Side-chain edits in a nanobody modelled against a Microbacteriaceae glycosyl/glycerophosphate transferase

The site on this Microbacteriaceae glycosyl/glycerophosphate transferase posed a problem of mixed chemistry. Its loops and helices set nonpolar side chains among acidic and basic ones, so a binder had to cover greasy surface without leaving buried polar groups unpaired. All structures and outcomes here reflect how a predictive model saw the interface, and none was measured at the bench.

Target sequence: MLELGYPRDDRLADAVAGGERIGVAVATAKSALGLSPERRVPAYVPTWRAEGQPVNTINVHELAERLGDEWTVVVRGHTRSGGVSHGMDPRVCDATAHPDVNDVILAADLLVTDYSSVMFDAAVARAPMLFYVPDFDTYRERERGFTFDFAALAPGPCVTTGDEVVQAAHAGVSLGERYDAWCRTFVPHDEGHAARRVVDALVERGAL

Starting nanobody: EVQLVESGGGLVQAGGSLRLSCVASGITISTRWMAWYRQPPGNERDWVATIIGKSTDYADSVKGRFTVSRDNAKNTLYLQMNSLEPEDTATYYCWDNLFDIWGQGTLVTVSS

A model of the two together, with the target as the first chain:
């Protein structure tokens, strides 16, 4: 079913009411990651596109240092550490092995990623998004099928440097008209519950 | 305070050229994702050109005629418009992607 949605999106959709994130759902997700609800969280979820090590990812320890004491950087995926293990920096939470990616998405006051399917999940959860694409010129047309038209319509700002990531986090990324237009095109209303409706119907008919 | 200030608009004959400038303050533009848009009279704002780092892209209607560039020493974004047509008549806006900031616009009128 093309419009069934994914089962994981049901939890994300349930965390949003009236186009806004439900505060207790955000706090619960932060608690599941071991964070107090007052922590400001940029969640960095880099996509692995090529075999081998990720290229040009953010140094999350450097990012955490520049953001300041009220911030905890949540990272899910391999990234550069600059020789510092994640366990040695209390402002970095390594969620790479965390069992439920939805906790990471819901905990994110800002989701930092690079043009991947996680952007659709983030949109269901009404998470502000920032696209970190340091190698934009190198990979845009050949590696990803990415076009300038899509980049101009992205649901959040696109940046190429770590300085810009810090600037965006401090200023806050608003869910403006670009975000809403993107969501209207790619995130139909109530699709987070579509998979539940199909499963419920099959159970009622004895097919499961 | 972040500001974008466009200039260089005016009245020009069809076939002519203009160069628009967008002077930025409060930000350094050297690698940023920036764009030019235009709003024809009585119409919605249309995308014209984008620059990201050294990469550029253009709307089909202006390819080959318009060139976006920047001068990092002057912290200024440019739009060179050649072979202007009456359909290019619009208010032209400079836009910064990161902060979603627009300039006030500069009017370009192309007479036939």
């Amino acid at each position: 079913m093309l419009e069934l949605g994914y089962p994981r999106d049901d939890r994300l959709a349930d965390a949003v009411a009236g186009g806004e994130r439900i505060g207790v759902a955000v706090a619960t997700a932060k608690s599941a990651l071991g964070l107090s609800p007052e922590r400001r969280v940029p969640a960095y979820v880099p996509t692995w596109r090529a075999e081998g090590q990720p290229v040009n990812t953010i140094n999350v320890h450097e990012l955490a240092e520049r953001l300041g004491d009220e911030w905890t950087v949540v990272v899910r995926g391999h990234t550069r550490s600059g020789g510092v293990s994640h366990g040695m920096d209390p402002r970095v939470c390594d969620a790479t092995a965390h069992p439920d990616v939805n906790d990471v998405i819901l905990a994110a006051d800002l989701l930092v990623t690079d043009y991947s399917s996680v952007m659709f999940d983030a949109a269901v959860a009404r998470a502000p998004m920032l696209f970190y694409v340091p190698d934009f010129d190198t990979y845009r047309e050949r590696e990803r099928g990415f076009t300038f038209d899509f980049a101009a319509l992205a649901p959040g700002p696109c940046v190429t440097t770590g300085d810009e990531v810090v600037q965006a986090a401090h200023a806050g990324v608003s869910l403006g008209e670009r975000y809403d237009a993107w969501c209207r095109t790619f995130v139909p209303h109530d699709e987070g519950h579509a998979a539940r409706r199909v499963v419920d119907a099959l159970v009622e008919r004895g097919a499961l | 305070e972040v500001q974008l200030v466009e200039s260089g608009g005016g009245l020009v004959q069809a076939g002519g050229s203009l160069r628009l400038s967008c002077v930025a303050s409060g930000i350094t533009i050297s690698t940023r994702w920036m764009a030019w848009y235009r709003q024809p009279p009585g119409n919605e704002r249309d995308w014209v050109a984008t620059i990201i780092g050294k990469s550029t892209d253009y709307a089909d209607s202006v390819k080959g005629r318009f060139t976006v560039s920047r001068d990092n020493a002057k912290n200024t974004l440019y739009l060179q418009m050649n072979s202007l047509e009456p359909e290019d008549t619009a208010t032209y806006y400079c836009w910064d992607n990161l902060f979603d900031i627009w300039g006030q616009g500069t009017l370009v009128t192309v007479s036939s």

Numbering is sequential along each chain rather than by an antibody scheme. Residues cited with numbers below 113 belong to the binder, and all higher ones to the target. Each mutant was made from, and compared with, the current lead, initially the starting nanobody.

The first mutant was p.Arg32Tyr/p.Thr56Ile. Arg32 in CDR1 had only grazed target Glu164 and Gln167, and Thr56 in CDR2 had brushed Phe148. The pair was predicted to be strongly deleterious. No reliable pose emerged, which such faint original contacts did not explain, although losing a positive charge near Glu164 may have mattered.

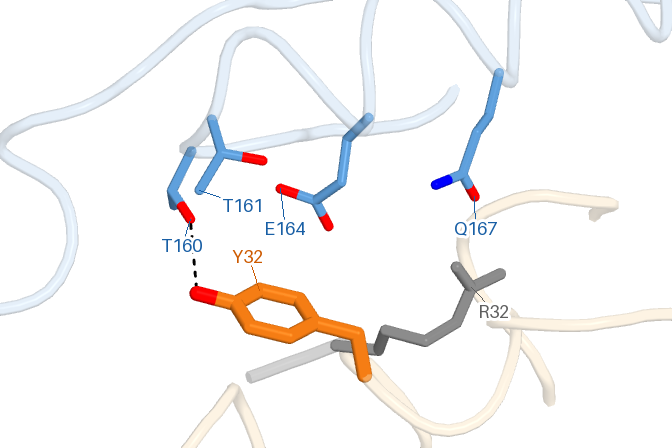
The p.Arg32Tyr edit, with the old side chain gray, the new one orange, and target Thr160, Glu164 and Gln167 blue. These views use one predicted model apiece and draw its polar contacts as dashes; a bond that most other predictions lack is treated as absent in the text.

In p.Gly53Leu/p.Asn97Gly, CDR2 Gly53 had made no consistent contact, while CDR3 Asn97 had rested on target Pro157 and hydrogen-bonded to the Cys158 backbone. This mutant was predicted to be beneficial and became the current lead. Leu53 lay against Asp135, Phe136, Asp137 and Thr160, whereas Gly97 hardly reached Pro157. Thr31 gained hydrogen bonds to Thr160 and Arg32 a salt bridge with Glu164, while Leu98 left Ala168 and Phe99 left Ala171. The added leucine surface plausibly outweighed the losses, but neither edit was tested alone.

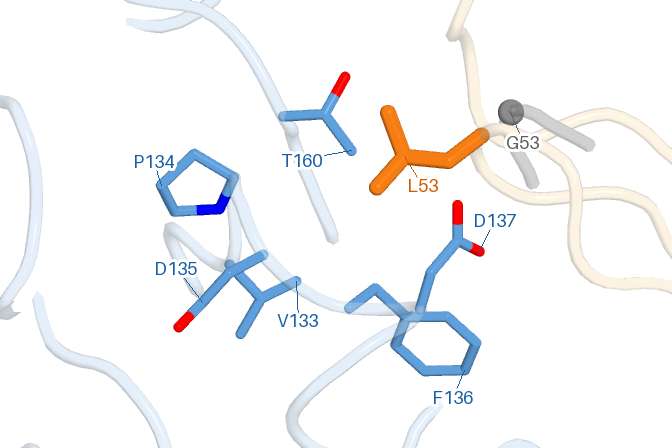
The p.Gly53Leu edit beside target Asp135, Phe136, Asp137 and Thr160.

Next, p.Leu53Val/p.Trp95Phe/p.Leu98Phe/p.Phe99Leu altered that leucine and three CDR3 residues. Trp95 had no stable partner in this lead, Leu98 touched target Pro157, Val159 and Glu164, and Phe99 touched Gln167. The predicted effect was strongly deleterious. The complex could not be modelled with confidence; shortening residue 53 and enlarging residue 98 may each have spoiled the fit.

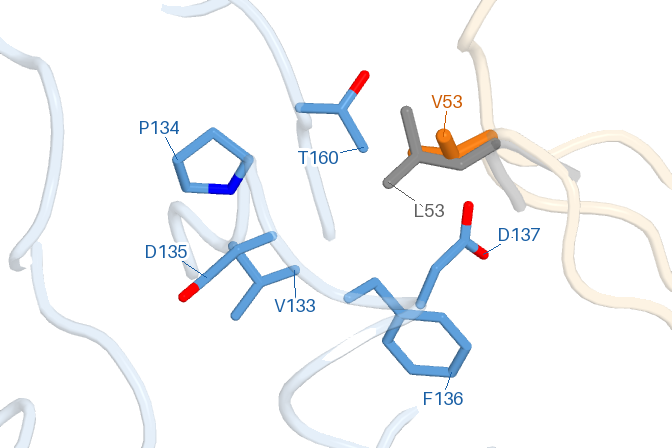
The p.Leu53Val edit, overlaid on the earlier pose, near target Phe136, Asp137 and Thr160.

The edits p.Thr31Tyr/p.Thr50Lys/p.Ser55Gly/p.Gly97Asp spanned all three binding loops. Thr31 had hydrogen-bonded to target Thr160, Thr50 had touched Phe148, and Gly97 had skimmed Pro157. Ser55 had contacted Phe136 and Phe148 and hydrogen-bonded to Asp137. Together the edits were predicted to be severely deleterious, with no dependable pose. Removing two hydrogen-bonding hydroxyls from their places while introducing two charges offered several possible causes.

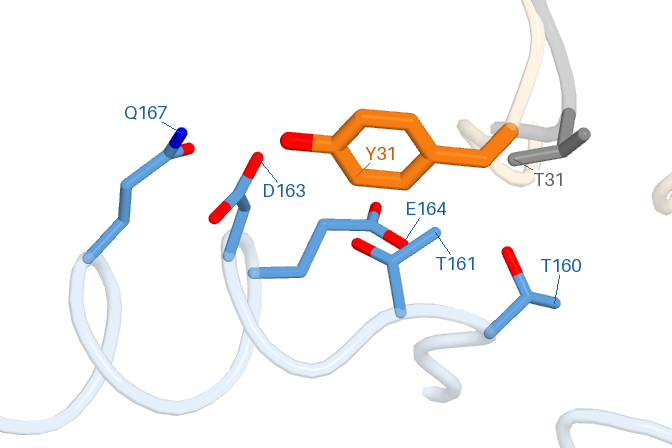
The p.Thr31Tyr edit, overlaid on the earlier pose, near target Thr160, Thr161 and Glu164.

In p.Trp33Leu/p.Ile52Leu, CDR1 Trp33 had covered target Ala151, Pro157 and Cys158, and CDR2 Ile52 had met Phe136, Phe148 and Cys158. The prediction was deleterious. Leu33 kept Ala151 and Cys158 and formed a backbone-to-backbone hydrogen bond with the latter, but Leu52 retained only Phe136, which Leu53 lost. Thr31 traded its side-chain bond to Thr160 for one to Glu164, gaining backbone pairing with Thr160 and contact with Thr161. Lost packing apparently outweighed the new bonds.

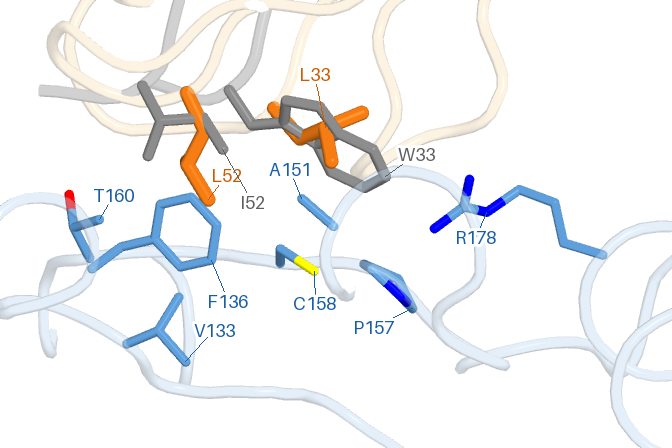
The p.Trp33Leu/p.Ile52Leu edits among target Phe136, Ala151, Pro157 and Cys158.

The same two edits recurred in p.Trp33Leu/p.Thr50Gln/p.Ile52Leu/p.Gly97Gln, which also replaced Thr50, against target Phe148, and Gly97, at the edge of Pro157. This combination was predicted to be strongly beneficial and became the current lead. Gln50 hydrogen-bonded to Arg178 and the Ala151 backbone, while Gln97 bonded to the backbone of Gly156 and Cys158 and lay against Pro157. Leu33 and Thr31 behaved as in the preceding mutant, Leu52 touched both Phe136 and Cys158, and Ser55 and Asp57 left Phe148. The comparison credited the glutamines jointly. Their long, neutral amides probably satisfied target backbone groups, perhaps using room vacated by the tryptophan.

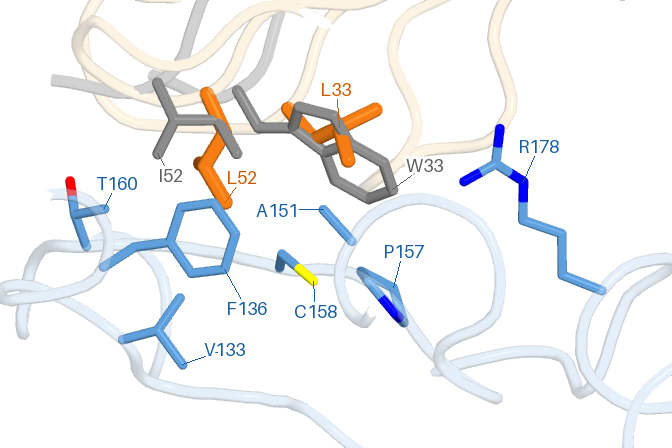
The p.Trp33Leu/p.Ile52Leu edits of this mutant, with target Phe136, Ala151, Cys158 and Arg178.

Then came p.Arg32Phe/p.Leu33Phe/p.Leu52Ile/p.Ser55Tyr. Arg32 had lain on target Val159 and paired with Glu164, Leu33 and Leu52 had flanked Cys158, and Ser55 had bonded to Asp137. A strongly deleterious effect was predicted, and the placement of the nanobody became uncertain. Three new rings may have crowded the interface, and phenylalanine could not supply the salt bridge.

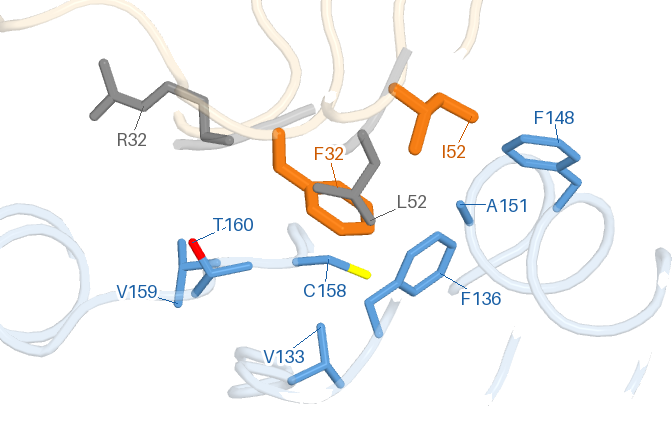
The p.Arg32Phe/p.Leu52Ile edits near target Phe136, Cys158 and Val159.

In p.Leu33Pro/p.Gln50Lys, Leu33 had paired with the target Cys158 backbone, and Gln50 had linked Ala151 and Arg178. The mutant was predicted to be highly deleterious and yielded no trustworthy pose. Proline lacks a backbone NH to donate, and lysine would bring positive charge toward Arg178, so either could have been responsible.

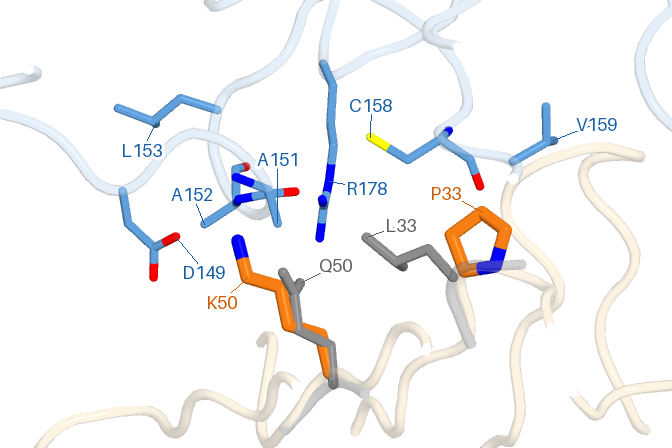
The p.Leu33Pro/p.Gln50Lys edits, overlaid on the earlier pose, near target Ala151, Cys158 and Arg178.

Before p.Leu52Met/p.Trp95Tyr, Leu52 had touched target Phe136 and Cys158, and Trp95 had rested against Arg178. These conservative edits were predicted to be strongly deleterious. Met52 kept both partners and added Val159, but Tyr95 held no lasting contact. The large indole may have suited the arginine better in this lead, although a cost from the flexible methionine could not be excluded.

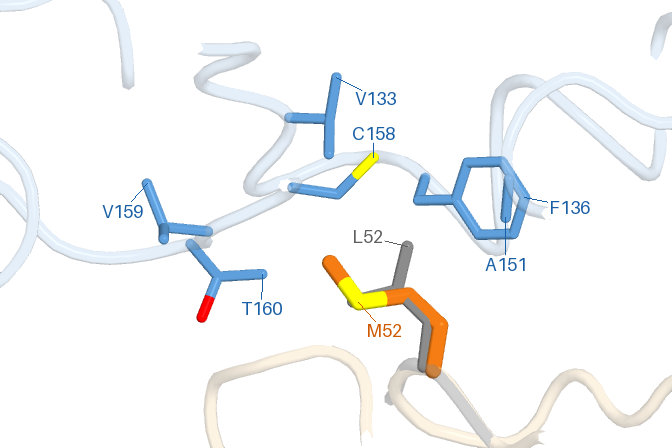
The p.Leu52Met edit beside target Phe136, Cys158 and Val159.

The mutant p.Arg32Tyr/p.Ser55Gly changed the residues that had engaged target Glu164 and Asp137, respectively. Its predicted effect was severely deleterious. No credible pose remained, possibly because both carboxylates lost a side-chain partner at once.

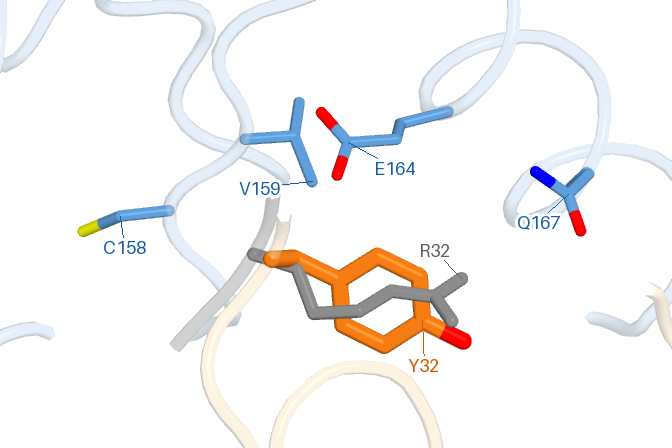
The p.Arg32Tyr edit near target Val159, Glu164 and Gln167.

In p.Thr56Lys/p.Leu98Ile, Thr56 had barely reached target Arg140, and Leu98 had sat against Pro157, Val159 and Glu164. The pair was predicted to be strongly deleterious. Lys56 still only grazed Arg140, while Ile98 exchanged Pro157 for Ala168; Phe99 regained Ala171 and Arg32 left Val159. Isoleucine's different branching may have shifted CDR3, or the lysine may have been repelled by Arg140.

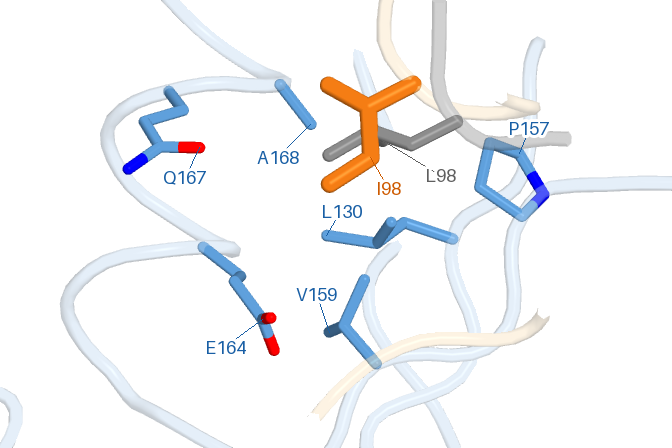
The p.Leu98Ile edit among target Pro157, Val159, Glu164 and Ala168.

With p.Leu33Val/p.Leu53Arg/p.Gln97Tyr/p.Leu98Ile, the residues replaced were Leu33 on target Ala151 and Cys158, Leu53 on Phe136, Asp137 and Thr160, and Gln97 and Leu98 around Pro157. The prediction was again strongly deleterious, without a well-defined complex. Reshaping three leucine contacts and removing the Gln97 amide left the cause unresolved.

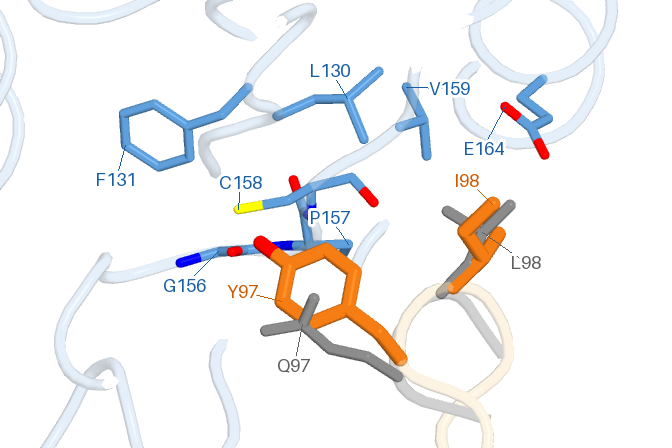
The p.Gln97Tyr/p.Leu98Ile edits, overlaid on the earlier pose, near target Gly156, Pro157 and Val159.

The edits p.Arg32Met/p.Leu53Asp/p.Gln97Ile/p.Phe99Ser replaced the binder's partners for target Glu164, Phe136, the Gly156 and Cys158 backbone, and Gln167, in that order. They were predicted to be highly deleterious, and no convincing pose was found. Methionine and isoleucine could not reproduce the polar bonds, and Asp53 would probably have faced like charge at Asp137.

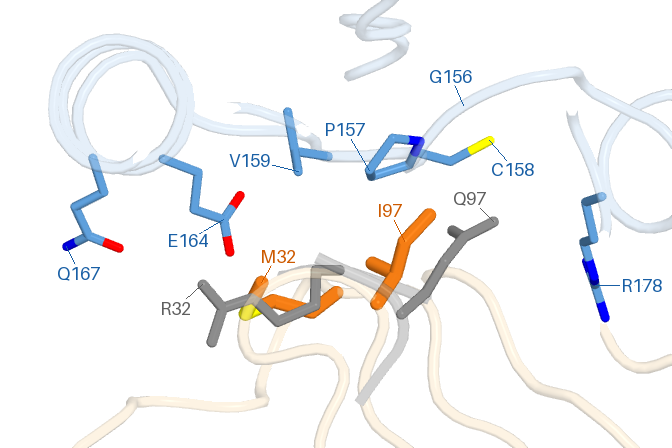
The p.Arg32Met/p.Gln97Ile edits, overlaid on the earlier pose, near target Gly156, Cys158 and Glu164.

In p.Thr31Asn/p.Leu52Val/p.Leu53Tyr/p.Ser55Arg, Thr31 had engaged target Thr160, Thr161 and Glu164, while the three CDR2 residues had surrounded Phe136, with Ser55 also bonding to Asp137. A severely deleterious outcome was predicted. The pose was unreliable, perhaps because tyrosine and arginine were too bulky for this patch.

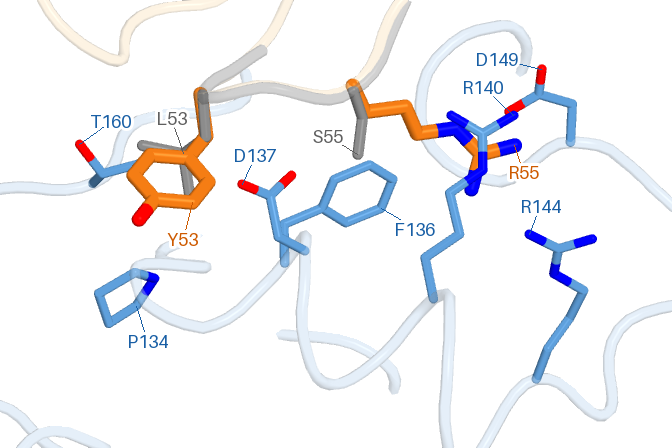
The p.Leu53Tyr/p.Ser55Arg edits, overlaid on the earlier pose, near target Phe136, Asp137 and Arg140.

Both residues changed in p.Arg32Lys/p.Leu98Phe had touched target Val159 and Glu164, and Leu98 had also touched Pro157. The mutant was predicted to be strongly deleterious. Lys32 kept the salt bridge but lost Val159, and Phe98 lay on Val159, Gln167 and Ala168. Thr56 gained a hydrogen bond to Arg140, and Gln97 added contacts with Ala151 and Cys158. However, Thr31 and Leu33 lost their backbone pairing with Thr160 and Cys158, suggesting that retaining the charge did not compensate for disturbing CDR1.

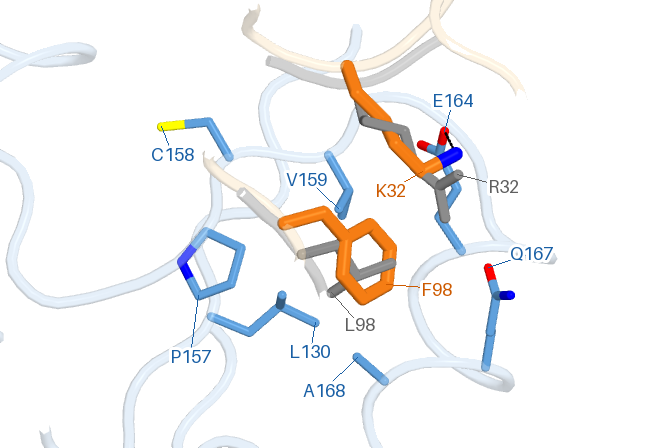
The p.Arg32Lys/p.Leu98Phe edits among target Pro157, Val159, Glu164 and Ala168.

In p.Leu33Trp/p.Lys54Gly, Leu33 had contacted target Ala151 and Cys158, and CDR2 Lys54 had lain against Asp137, bonding to it through its own backbone. The predicted effect was strongly deleterious, with no confident placement. Tryptophan had been accommodated in earlier leads, so it may have conflicted with the newer glutamines; alternatively, glycine may have loosened CDR2.

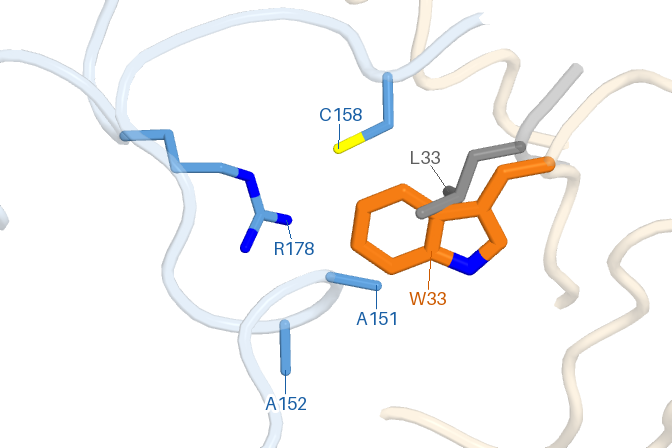
The p.Leu33Trp edit near target Ala151, Cys158 and Arg178.

The mutant p.Leu33Glu/p.Leu52Val/p.Thr56Asp/p.Leu98Tyr replaced the two leucines at target Cys158, the threonine near Arg140 and the leucine on Pro157 and Val159. It was predicted to be highly deleterious. No reliable complex formed in the model, and burying a carboxylate against Ala151 and Cys158 was one likely cost among several.

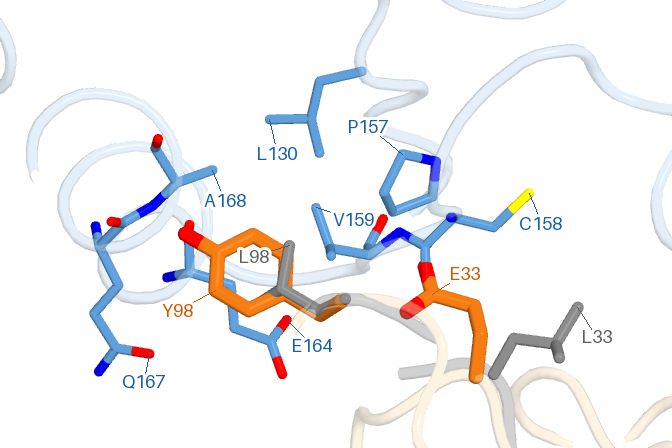
The p.Leu33Glu/p.Leu98Tyr edits, overlaid on the earlier pose, near target Pro157, Cys158 and Val159.

The best design overall was therefore the sixth mutant, which differed from the start by p.Trp33Leu/p.Thr50Gln/p.Ile52Leu/p.Gly53Leu/p.Asn97Gln. It was predicted to be far better than the starting nanobody, and its interface was modelled with confidence.

Final nanobody: EVQLVESGGGLVQAGGSLRLSCVASGITISTRLMAWYRQPPGNERDWVAQILLKSTDYADSVKGRFTVSRDNAKNTLYLQMNSLEPEDTATYYCWDQLFDIWGQGTLVTVSS

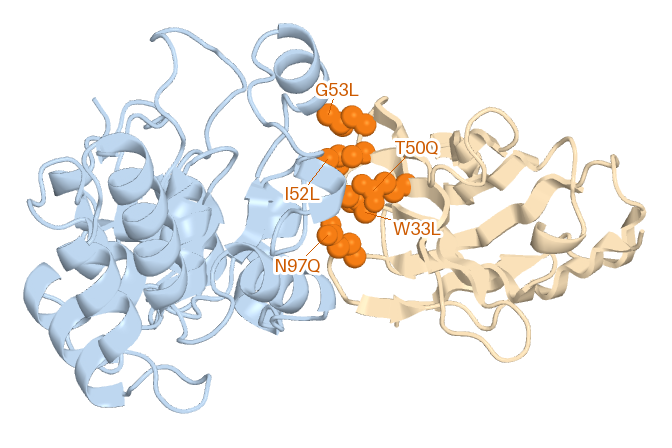
The whole final complex, with the target pale blue, the binder pale orange, and side chains differing from the start as orange spheres.

For this target, the predictions favored a binder that satisfied the backbone from Gly156 to Thr160, through main-chain pairing at positions 31 and 33 and a glutamine at 97. A second glutamine at 50 linked Ala151 and Arg178, the latter also met by Trp95 and framework Tyr37. Leucines supplied the packing: 33 on Ala151 and Cys158, 52 and 53 around Phe136, and 98 on Pro157 and Val159. Polar partners completed the interface, with Arg32 and Thr31 at Glu164, Lys54 and Ser55 at Asp137, and Asp57 at Arg140, though also near the like charge of Asp149.

The predictions disfavored mutants that put rings or charges in place of these leucines, replaced either glutamine, or removed the partners of the two carboxylates, and even conservative pairs of edits fared poorly. Because every mutant combined edits, these preferences applied more firmly to sets of residues than to any single position.